The target is the plasmid maintenance system antidote protein from Bacillota.

Target sequence (residues cited without a prefix): MKNDISDFGKEIKIRLIQLNMTQRALAKKIGVSENYLTDIVNGRRSGIKYRAAITSVLYKENIEDRIRIV

Starting antibody Fv (heavy chain H: and light chain L:, each numbered sequentially): VH: EVKLQESGGGLVQPGGSMKLSCVASGFTISNSFLSWVRQSPEKGLEWVAEILNEFLNYATHYAESVKGKFIISRDDSKSRLYLQMNSLRAEDTGIYYCVLDDPEKMVMSYWGQGTSVTVSS VL: DIQLTQSPAFMAASPGEKVTITCSVSSSVSSQDIHWYQQKSETSPKPWIYGASNLASGVPVRFSGSGSGTSYSLTISSMEAEDAATYYCQQDDDYPYTFGGGTKLEIK

Modelled complex:
């Protein structure tokens, strides 16, 4: 199914755990409301406008988030 | 109160160019997604182009029918949205609406009154 | 491209009648990515129902929306004269965003 968000939503959840990043923090980084991001994660919205930004945050250089906090 | 006002429409010959402008008042548009939507009796409502906000690097998207011909742009400091239209054809005739999204609730929350574009010899 | 087919294209209803307008989608979409607009003569479209079922501000409670996957509907529980308008469904599930062809609703 083209817009079965379960795959993308699952990917987001898994990657947030691997990065030790909250969903709230991801929402802030891409300029989206927490409710809208929750809808993407739970498959209620496709999130097509944010797909590139989410992918960038989850899979590009995240050293800053891990090192600076510690 | 959010108000959107389009301008720049009119009559143009096939192959010609035209630039539409939209000014927003009563709202700071910098966080908003902006679109152009056109309407004709033959095709009804047709999404034309979208430009995202600064967080999303002002990414643009176009309907296939206008790719390579139209250029959407924005100037947040002036609260303006633009549509440069080139290589115009009869099928580009219609009313062009400036549209402002609310990303939390719905895609196309605020619409201007529209500006008429007629492409005819 | 995701095609939206509205049915019927035209209808008339008497005051008090129940009205149902349907939007058929060529491939399954997320329900929060289906929206409805009302347009009256000589005016721009107005958001009416967003996310399949949520009423936009100022929309009378006699309106409702429902659906999932490939089938969505807008219902007026009891037709009133002010409801005469053209109604459009729209998807923003994937690019390009697309609209239905509209349903022109008249009062008898």
């Amino acid at each position: 199914m083209k817009n079965d968000i379960s795959d993308f939503g699952k990917e987001i959840k898994i990657r947030l755990i691997q990065l030790n990043m909250t969903q709230r923090a991801l929402a802030k980084k891409i300029g989206v409301s927490e409710n809208y991001l929750t809808d993407i994660v739970n498959g209620r919205r496709s999130g097509i406008k944010y797909r590139a930004a989410i992918t960038s945050v989850l899979y590009k250089e995240n050293i800053e988030d891990r090192i600076r906090i510690v | 109160e959010v108000k959107l006002q389009e301008s720049g429409g009119g009559l143009v010959q096939p192959g010609g160019s035209m630039k539409l402008s939209c000014v927003a008042s009563g709202f700071t548009i910098s966080n908003s997604f902006l679109s152009w939507v056109r309407q004709s009796p033959e095709k009804g409502l047709e999404w034309v182009a979208e430009i995202l906000n600064e967080f999303l690097n002002y990414a643009t998207h176009y309907a296939e029918s206008v790719k390579g011909k139209f250029i959407i742009s924005r100037d947040d400091s002036k609260s303006r949205l633009y549509l440069q239209m080139n290589s115009l054809r009869a099928e580009d005739t219609g009313i062009y609406y400036c549209v402002l999204d609310d990303p939390e609730k719905m895609v196309m929350s605020y619409w201007g009154q529209g500006t008429s574009v007629t492409v005819s010899s | 491209d995701i095609q939206l087919t509205q049915s019927p294209a035209f209808m008339a209803a008497s005051p008090g009648e129940k009205v149902t307008i349907t939007c058929s989608v060529s491939s399954s979409v997320s329900s929060q990515d289906i929206h409805w607009y009302q347009q009256k003569s000589e005016t721009s479209p107005k958001p009416w129902i967003y996310g399949a079922s949520n009423l936009a501000s100022g929309v009378p409670v006699r309106f409702s929306g429902s659906g999932s996957g490939t089938s969505y509907s807008l219902t007026i529980s009891s037709m009133e004269a002010e409801d005469a308008a053209t109604y459009y469904c729209q998807q923003d599930d994937d690019y390009p965003y697309t609209f239905g062809g509209g349903t022109k609703l008249e009062i008898k």

All structures and outcomes here are computed predictions, not measurements, and may not reflect real binding.

## Step 1: H:Phe33 and H:Leu56

H:p.Phe33Tyr adds a hydroxyl to a ring lying against target Lys49 and Tyr50, while H:p.Leu56Asn replaces a leucine touching Tyr50. My read on the pair is a probable loss in predicted affinity, so the starting Fv remains the working design. The variant cannot be placed reliably. Both mutations add polarity beside Tyr50, which may prefer nonpolar neighbors.

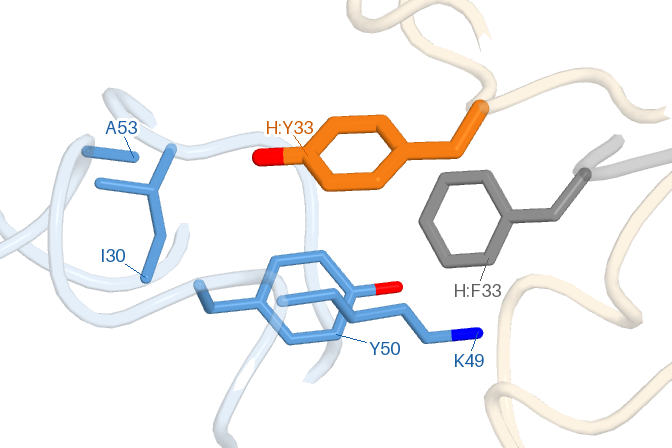
H:p.Phe33Tyr near Lys49 and Tyr50, with the old side chain gray, the new one orange and target residues blue. Only one of the repeated predictions is pictured each time, with dashes for its possible hydrogen bonds; the description keeps to bonds found in a majority of the models.

## Step 2: L:Ser30 and L:Tyr97

L:p.Ser30Phe enlarges a residue touching Arg45, and L:p.Tyr97Ile replaces a hydrogen-bond partner of Lys49. In the model, the pair seems favorable to binding, and both mutations are kept. L:Phe30 spreads over Lys2 and the Gly43–Ser46 loop. L:Ile97 only grazes Lys49, and L:Gln32 loses a backbone hydrogen bond to Arg44. Broader coverage of the loop plausibly outweighs the lost bonds.

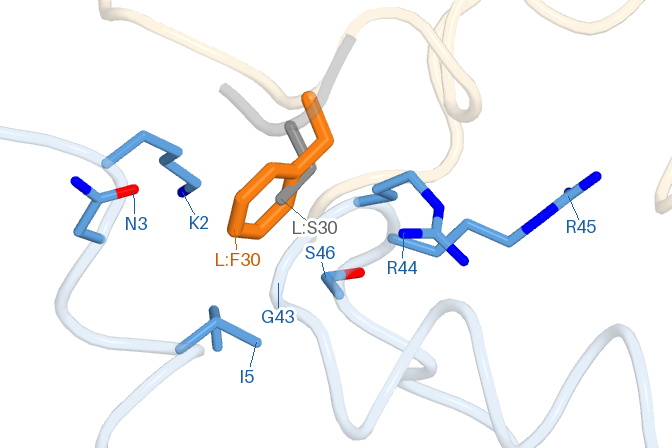
L:p.Ser30Phe beside Lys2 and the Gly43–Ser46 loop.

## Step 3: H:Leu52 and L:Asp33

H:p.Leu52Trp enlarges a neighbor of Lys49. L:p.Asp33Thr replaces an acid that touches Arg45 and hydrogen-bonds to Ser46. The mutant is predicted to bind far less avidly than the working design and is dropped. No dependable binding geometry emerges. Crowding at Lys49 or the loss of charge beside Arg45 could be responsible.

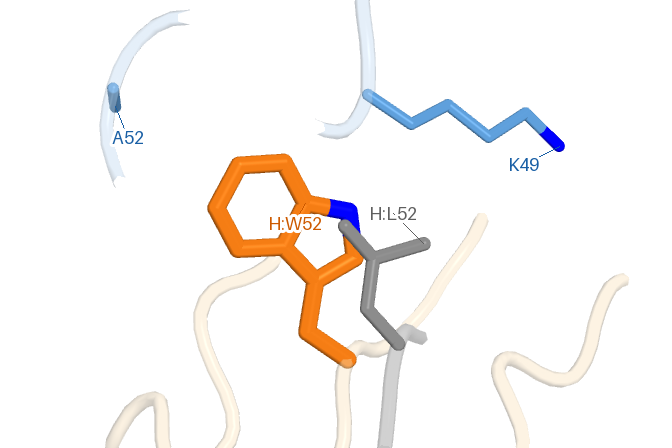
H:p.Leu52Trp laid onto the earlier design's pose, near Lys49 and Ala52.

## Step 4: H:Met106 and L:Asp93

H:p.Met106Ile alters a side chain resting on Tyr36 and Lys49, and L:p.Asp93Tyr replaces a residue whose backbone bonds to Ser46. I read this as a large gain in predicted affinity, and both join the working design. L:Tyr93 keeps the bond and adds packing against Ile5 and Ser46. Nearby, L:Asp94 reaches Ile5 and the L:Asp92 backbone bonds to Ser46. H:Ile106 retains its neighbors and gains a backbone hydrogen bond to Arg45. Covering the nonpolar Ile5 and securing the loop may both contribute.

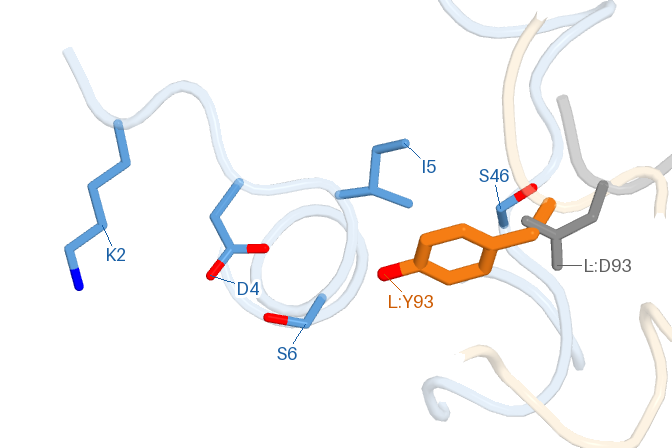
L:p.Asp93Tyr beside Ile5 and Ser46.

## Step 5: H:Ile106 and L:Tyr93

H:p.Ile106Val trims the side chain on Tyr36 and Lys49, while L:p.Tyr93Arg exchanges the ring on Ile5 and Ser46 for a flexible cation. The combination seems unfavorable to modelled binding and is set aside. Valine preserves the isoleucine's contacts and arginine stays on Ser46, but neither L:Arg93 nor L:Asp94 reaches Ile5. Uncovering that residue is the likelier cost.

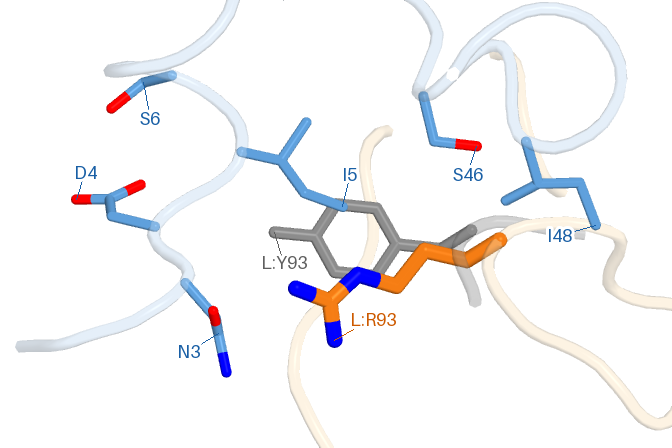
L:p.Tyr93Arg near Ile5, Ser46 and Ile48.

## Step 6: L:Gln32 and L:Tyr95

L:p.Gln32Glu charges a residue that lies along Arg44 and Arg45 and shares a backbone bond with Arg44. L:p.Tyr95Val shrinks the partner of Ile48. This mutant is expected to bind far less avidly, and the working design stands. L:Glu32 still meets both arginines and L:Val95 meets Ile48, but the Fv shifts, drawing H:Phe33 and H:Leu52 off Lys49. New backbone bonds to target Ser33 apparently fail to compensate.

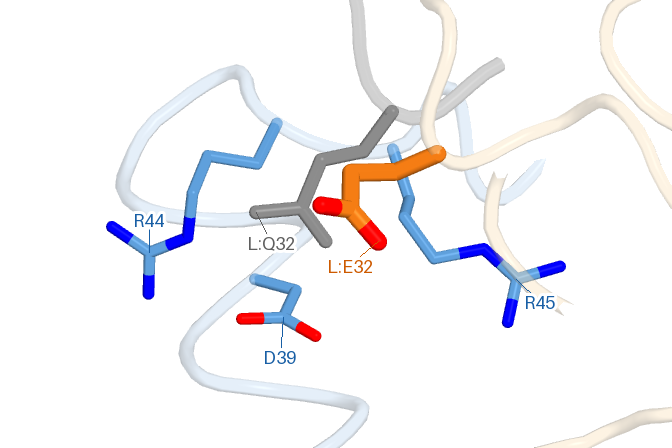
L:p.Gln32Glu with Asp39, Arg44 and Arg45.

## Step 7: H:Leu52 and L:Ile97

H:p.Leu52Asp puts an acid where leucine leans on Lys49, and L:p.Ile97Lys puts a base where isoleucine skims Ile48 and Lys49. My read is a large loss in predicted affinity, and neither is kept. The model finds no convincing complex. Aspartate may deprive Lys49 of nonpolar cover, while the added lysine may repel it.

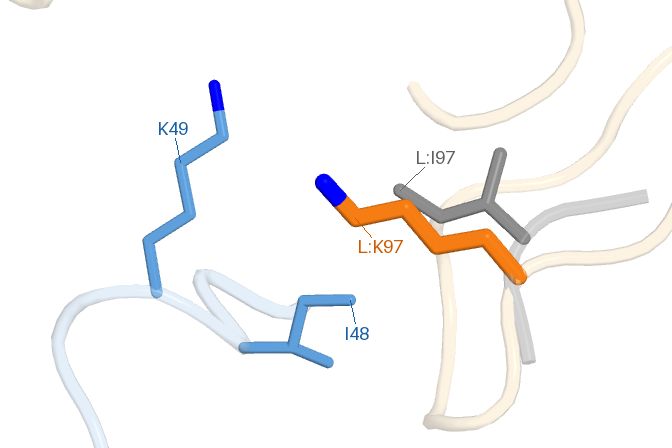
L:p.Ile97Lys near Ile48 and Lys49.

## Step 8: L:Ser31 and L:Tyr95

L:p.Ser31Tyr enlarges a residue that just brushes Arg44, and L:p.Tyr95Phe removes the hydroxyl from the ring on Ile48. Together they seem strongly unfavorable to computed binding and are discarded. L:Phe95 still touches Ile48, but L:Tyr31 finds no lasting partner. L:Phe30 loses Gly43 and Arg44, and H:Ile106 trades Lys49 for Tyr50. The new bulk may unsettle its own loop, though a role for the missing hydroxyl cannot be excluded.

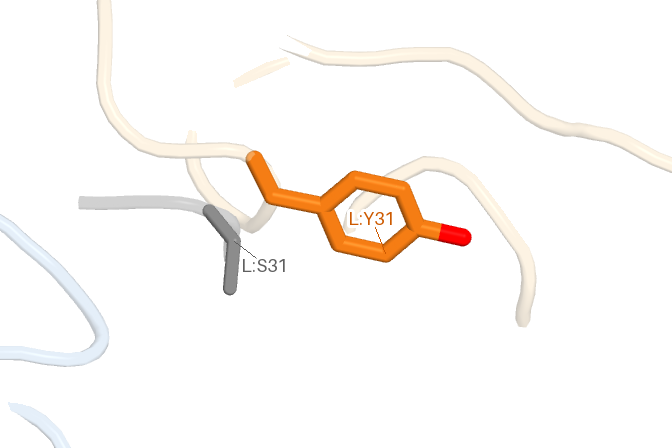
L:p.Ser31Tyr, with no target residue close enough to draw.

## Step 9: H:Asp101 and L:Phe30

H:p.Asp101Tyr replaces a salt-bridge partner of Lys49, and L:p.Phe30Met replaces the ring covering Ser6 and Gly43–Ser46. The mutant is predicted to bind about as well as the working design, which stays unchanged. H:Tyr101 hydrogen-bonds to Lys49 and rests against it, while L:Met30 covers the same residues as phenylalanine. Each may be an adequate substitute, or their effects may cancel.

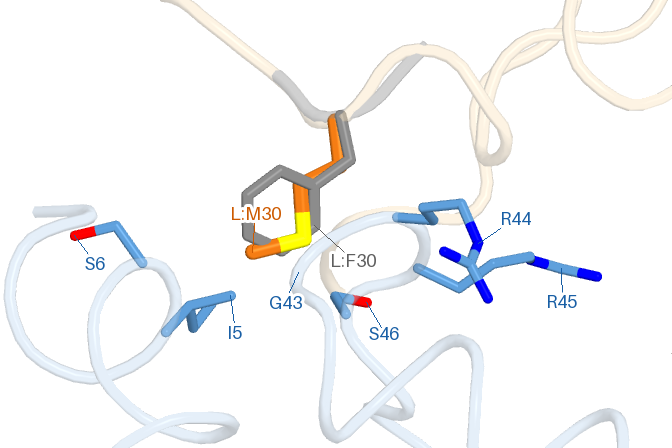
L:p.Phe30Met beside Ser6 and the Gly43–Ser46 loop.

## Step 10: H:Phe33 and H:Ile106

H:p.Phe33Glu and H:p.Ile106Asp turn two nonpolar neighbors of Lys49, which also touch Tyr50 and Tyr36 respectively, into acids. I read the result as a steep loss in predicted affinity, and both are rejected. Each acid forms a salt bridge with Lys49, and H:Asp106 hydrogen-bonds to Tyr36, but the H:Glu50 bridge and the ring's contact with Tyr50 disappear. Additional acids probably compete for one charge, repel each other and are costly to strip of water.

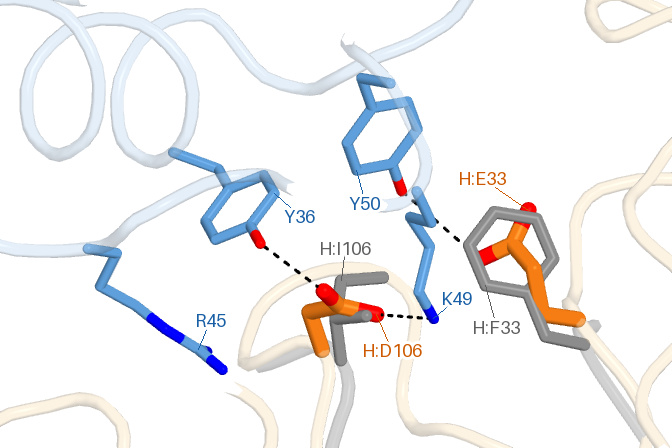
H:p.Ile106Asp and H:p.Phe33Glu around Tyr36, Lys49 and Tyr50.

## Step 11: L:Tyr93 and L:Asp94

L:p.Tyr93Asp restores the starting residue in place of the ring on Ile5 and Ser46, and L:p.Asp94Asn neutralizes another neighbor of Ile5. The pair appears unfavorable to predicted binding and is not retained. Both positions lose Ile5, and L:Asp92 loses its bond to Ser46. As in step 5, the tyrosine's packing seems to matter.

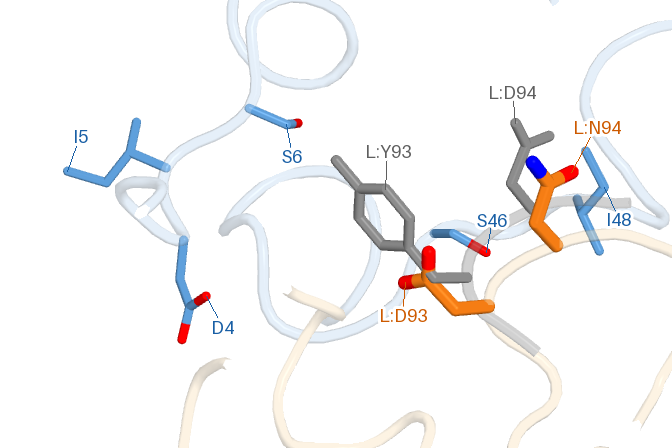
L:p.Tyr93Asp and L:p.Asp94Asn near Ile5, Ser46 and Ile48.

## Step 12: H:Leu52 and L:Tyr95

H:p.Leu52Arg makes a neighbor of Lys49 positive, and L:p.Tyr95Ser removes the ring on Ile48. By prediction, the mutant should bind far less avidly, so the working design holds. L:Ser95 still touches Ile48, but the Fv moves. H:Arg52 scarcely reaches Lys49, which loses both H:Phe33 and its bridge to H:Glu50. Charge repulsion and reduced support at Ile48 are plausible causes.

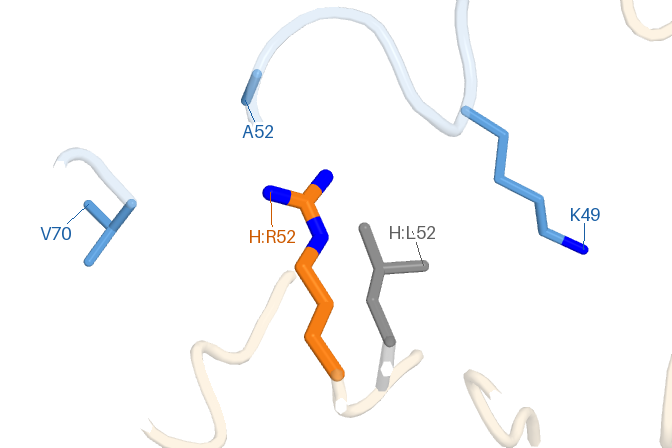
H:p.Leu52Arg near Lys49, Ala52 and Val70, with the old binder laid onto the new pose.

## Step 13: L:Asp33 and L:His35

L:p.Asp33Trp replaces an acid that now bridges to Arg45 and bonds to the Ser46 backbone. L:p.His35Tyr enlarges a residue in marginal contact with Arg45. My read is a large drop in computed affinity, and neither goes forward. The variant has no trustworthy placement. Two bulky rings probably crowd Arg45 while depriving it of a countercharge.

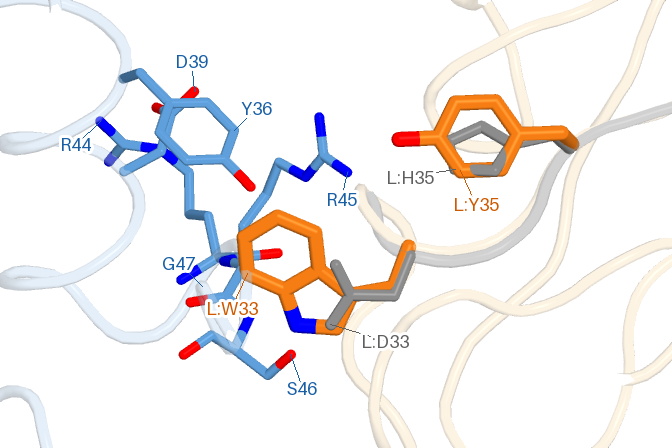
L:p.Asp33Trp and L:p.His35Tyr laid onto the earlier design's pose, near Arg44, Arg45 and Ser46.

## Step 14: L:Asp33 and L:Tyr93

L:p.Asp33Glu lengthens the acid paired with Arg45, and L:p.Tyr93Leu makes the partner of Ile5 and Ser46 aliphatic. These seem highly unfavorable to modelled binding and are dropped. L:Glu33 keeps the bond to Ser46 but loses Arg45. Leucine retains the tyrosine's partners, although H:Lys105 and L:Asp92 lose backbone bonds to the loop. Charge alone appears insufficient at L:33, where reach probably matters too.

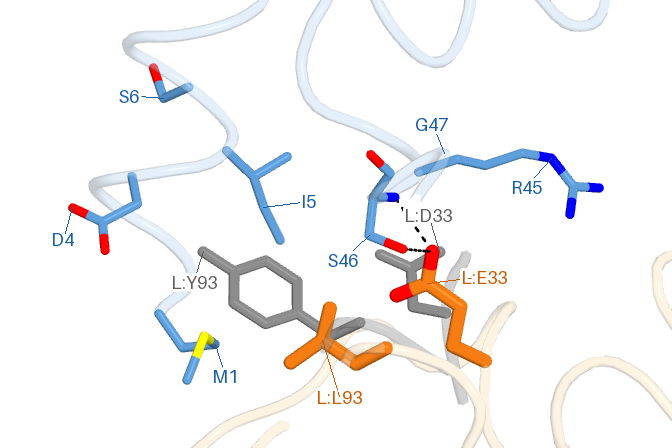
L:p.Tyr93Leu and L:p.Asp33Glu with Ile5, Arg45 and Ser46.

## Step 15: H:Phe55 and H:Lys105

H:p.Phe55Lys replaces a ring lying on Lys29, Ile30 and Gly31, and H:p.Lys105Leu alters a residue whose backbone bonds to Arg45. The mutant is expected to bind more avidly and becomes the working design. H:Lys55 keeps Ile30 and Gly31, and H:Leu105 keeps the bond, so the contacts do not explain the gain. Removing a positive charge near Arg45 may help.

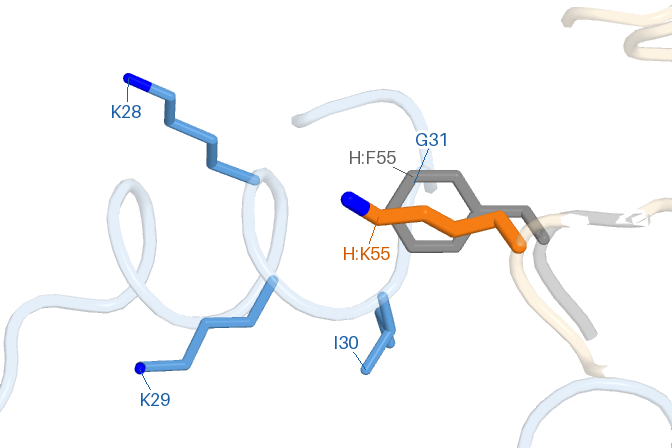
H:p.Phe55Lys beside Lys28, Lys29, Ile30 and Gly31.

## Step 16: L:Phe30 and L:Tyr95

L:p.Phe30Gly removes the side chain covering Ser6 and Gly43–Ser46, and L:p.Tyr95Lys swaps the ring on Ile48 for a cation. The pair seems very unfavorable to predicted binding and is set aside. The model cannot dock the variant with confidence, perhaps because two packing surfaces vanish and a positive charge faces an already basic site.

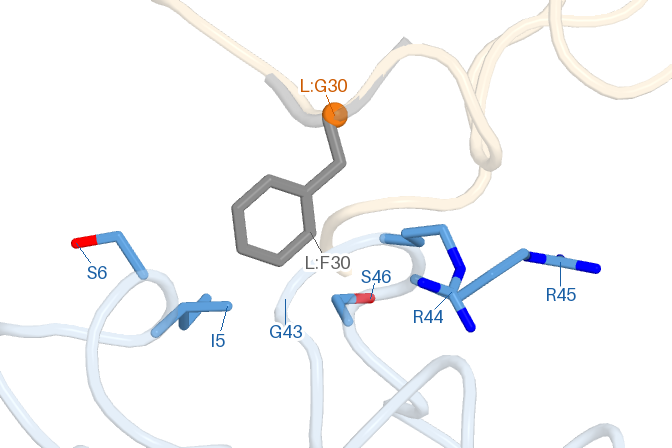
L:p.Phe30Gly laid onto the earlier design's pose, beside Ser6 and Gly43–Ser46.

## Step 17: L:His35 and L:Asp92

L:p.His35Gln changes a residue at the fringe of Arg45, and L:p.Asp92Trp replaces an acid that bridges to Arg45 and bonds to Ser46 through its backbone. Placed in the working design, they appear strongly unfavorable to computed binding, and neither is kept. L:Gln35 has no consistent partner, and L:Trp92 lies against Lys49 instead of Arg45. H:Leu105 and H:Ile106 also lose their bonds to Arg45, suggesting that the acid helps position it for both chains.

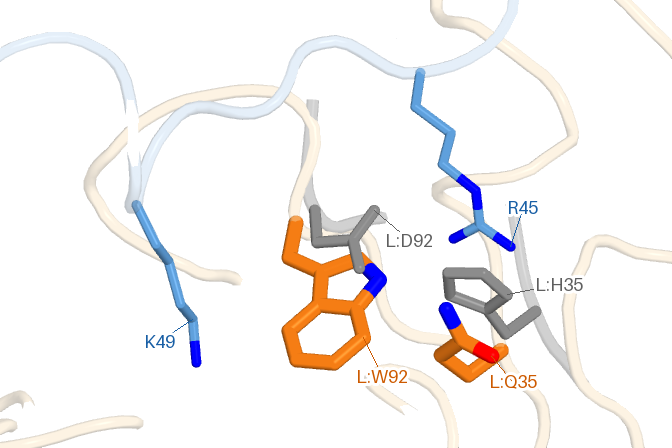
L:p.Asp92Trp and L:p.His35Gln near Arg45 and Lys49.

## What the target favors

The best design comes from step 15 and is predicted to bind far better than the starting Fv, with a confidently modelled interface. It carries H:p.Phe55Lys, H:p.Lys105Leu, H:p.Met106Ile, L:p.Ser30Phe, L:p.Asp93Tyr and L:p.Tyr97Ile.

Final sequence: VH: EVKLQESGGGLVQPGGSMKLSCVASGFTISNSFLSWVRQSPEKGLEWVAEILNEKLNYATHYAESVKGKFIISRDDSKSRLYLQMNSLRAEDTGIYYCVLDDPELIVMSYWGQGTSVTVSS VL: DIQLTQSPAFMAASPGEKVTITCSVSSSVFSQDIHWYQQKSETSPKPWIYGASNLASGVPVRFSGSGSGTSYSLTISSMEAEDAATYYCQQDYDYPITFGGGTKLEIK

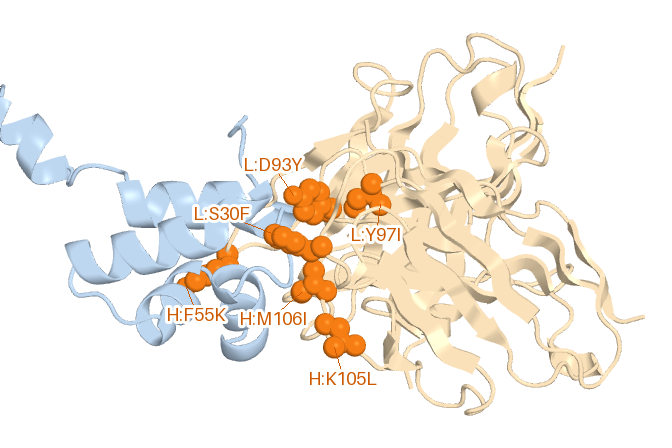
The final complex, with the target pale blue, the binder pale orange and side chains that differ from the start as orange spheres.

Because the mutations come in pairs, preferences at single positions are inferences. The predictions favor a binder organized around Arg45 and Lys49. Arg45 suits short acids at L:33 and L:92, supported by backbone bonds from H:105 and H:106. Lys49 suits a mixed setting: H:Glu50 and an acceptor at H:101 for its charged tip, with H:Phe33 and H:Leu52 as nonpolar cover.

Around these anchors, the predictions favor packing: phenylalanine or perhaps methionine at L:30 over Gly43–Ser46, tyrosine at L:93 against Ile5, tyrosine at L:95 against Ile48, leucine at H:56 against Tyr50 and isoleucine at H:106 against Tyr36. They disfavor replacing the nonpolar neighbors of Lys49 with charges of either sign, lengthening or removing the acids at Arg45, and adding large rings at H:52 or L:31.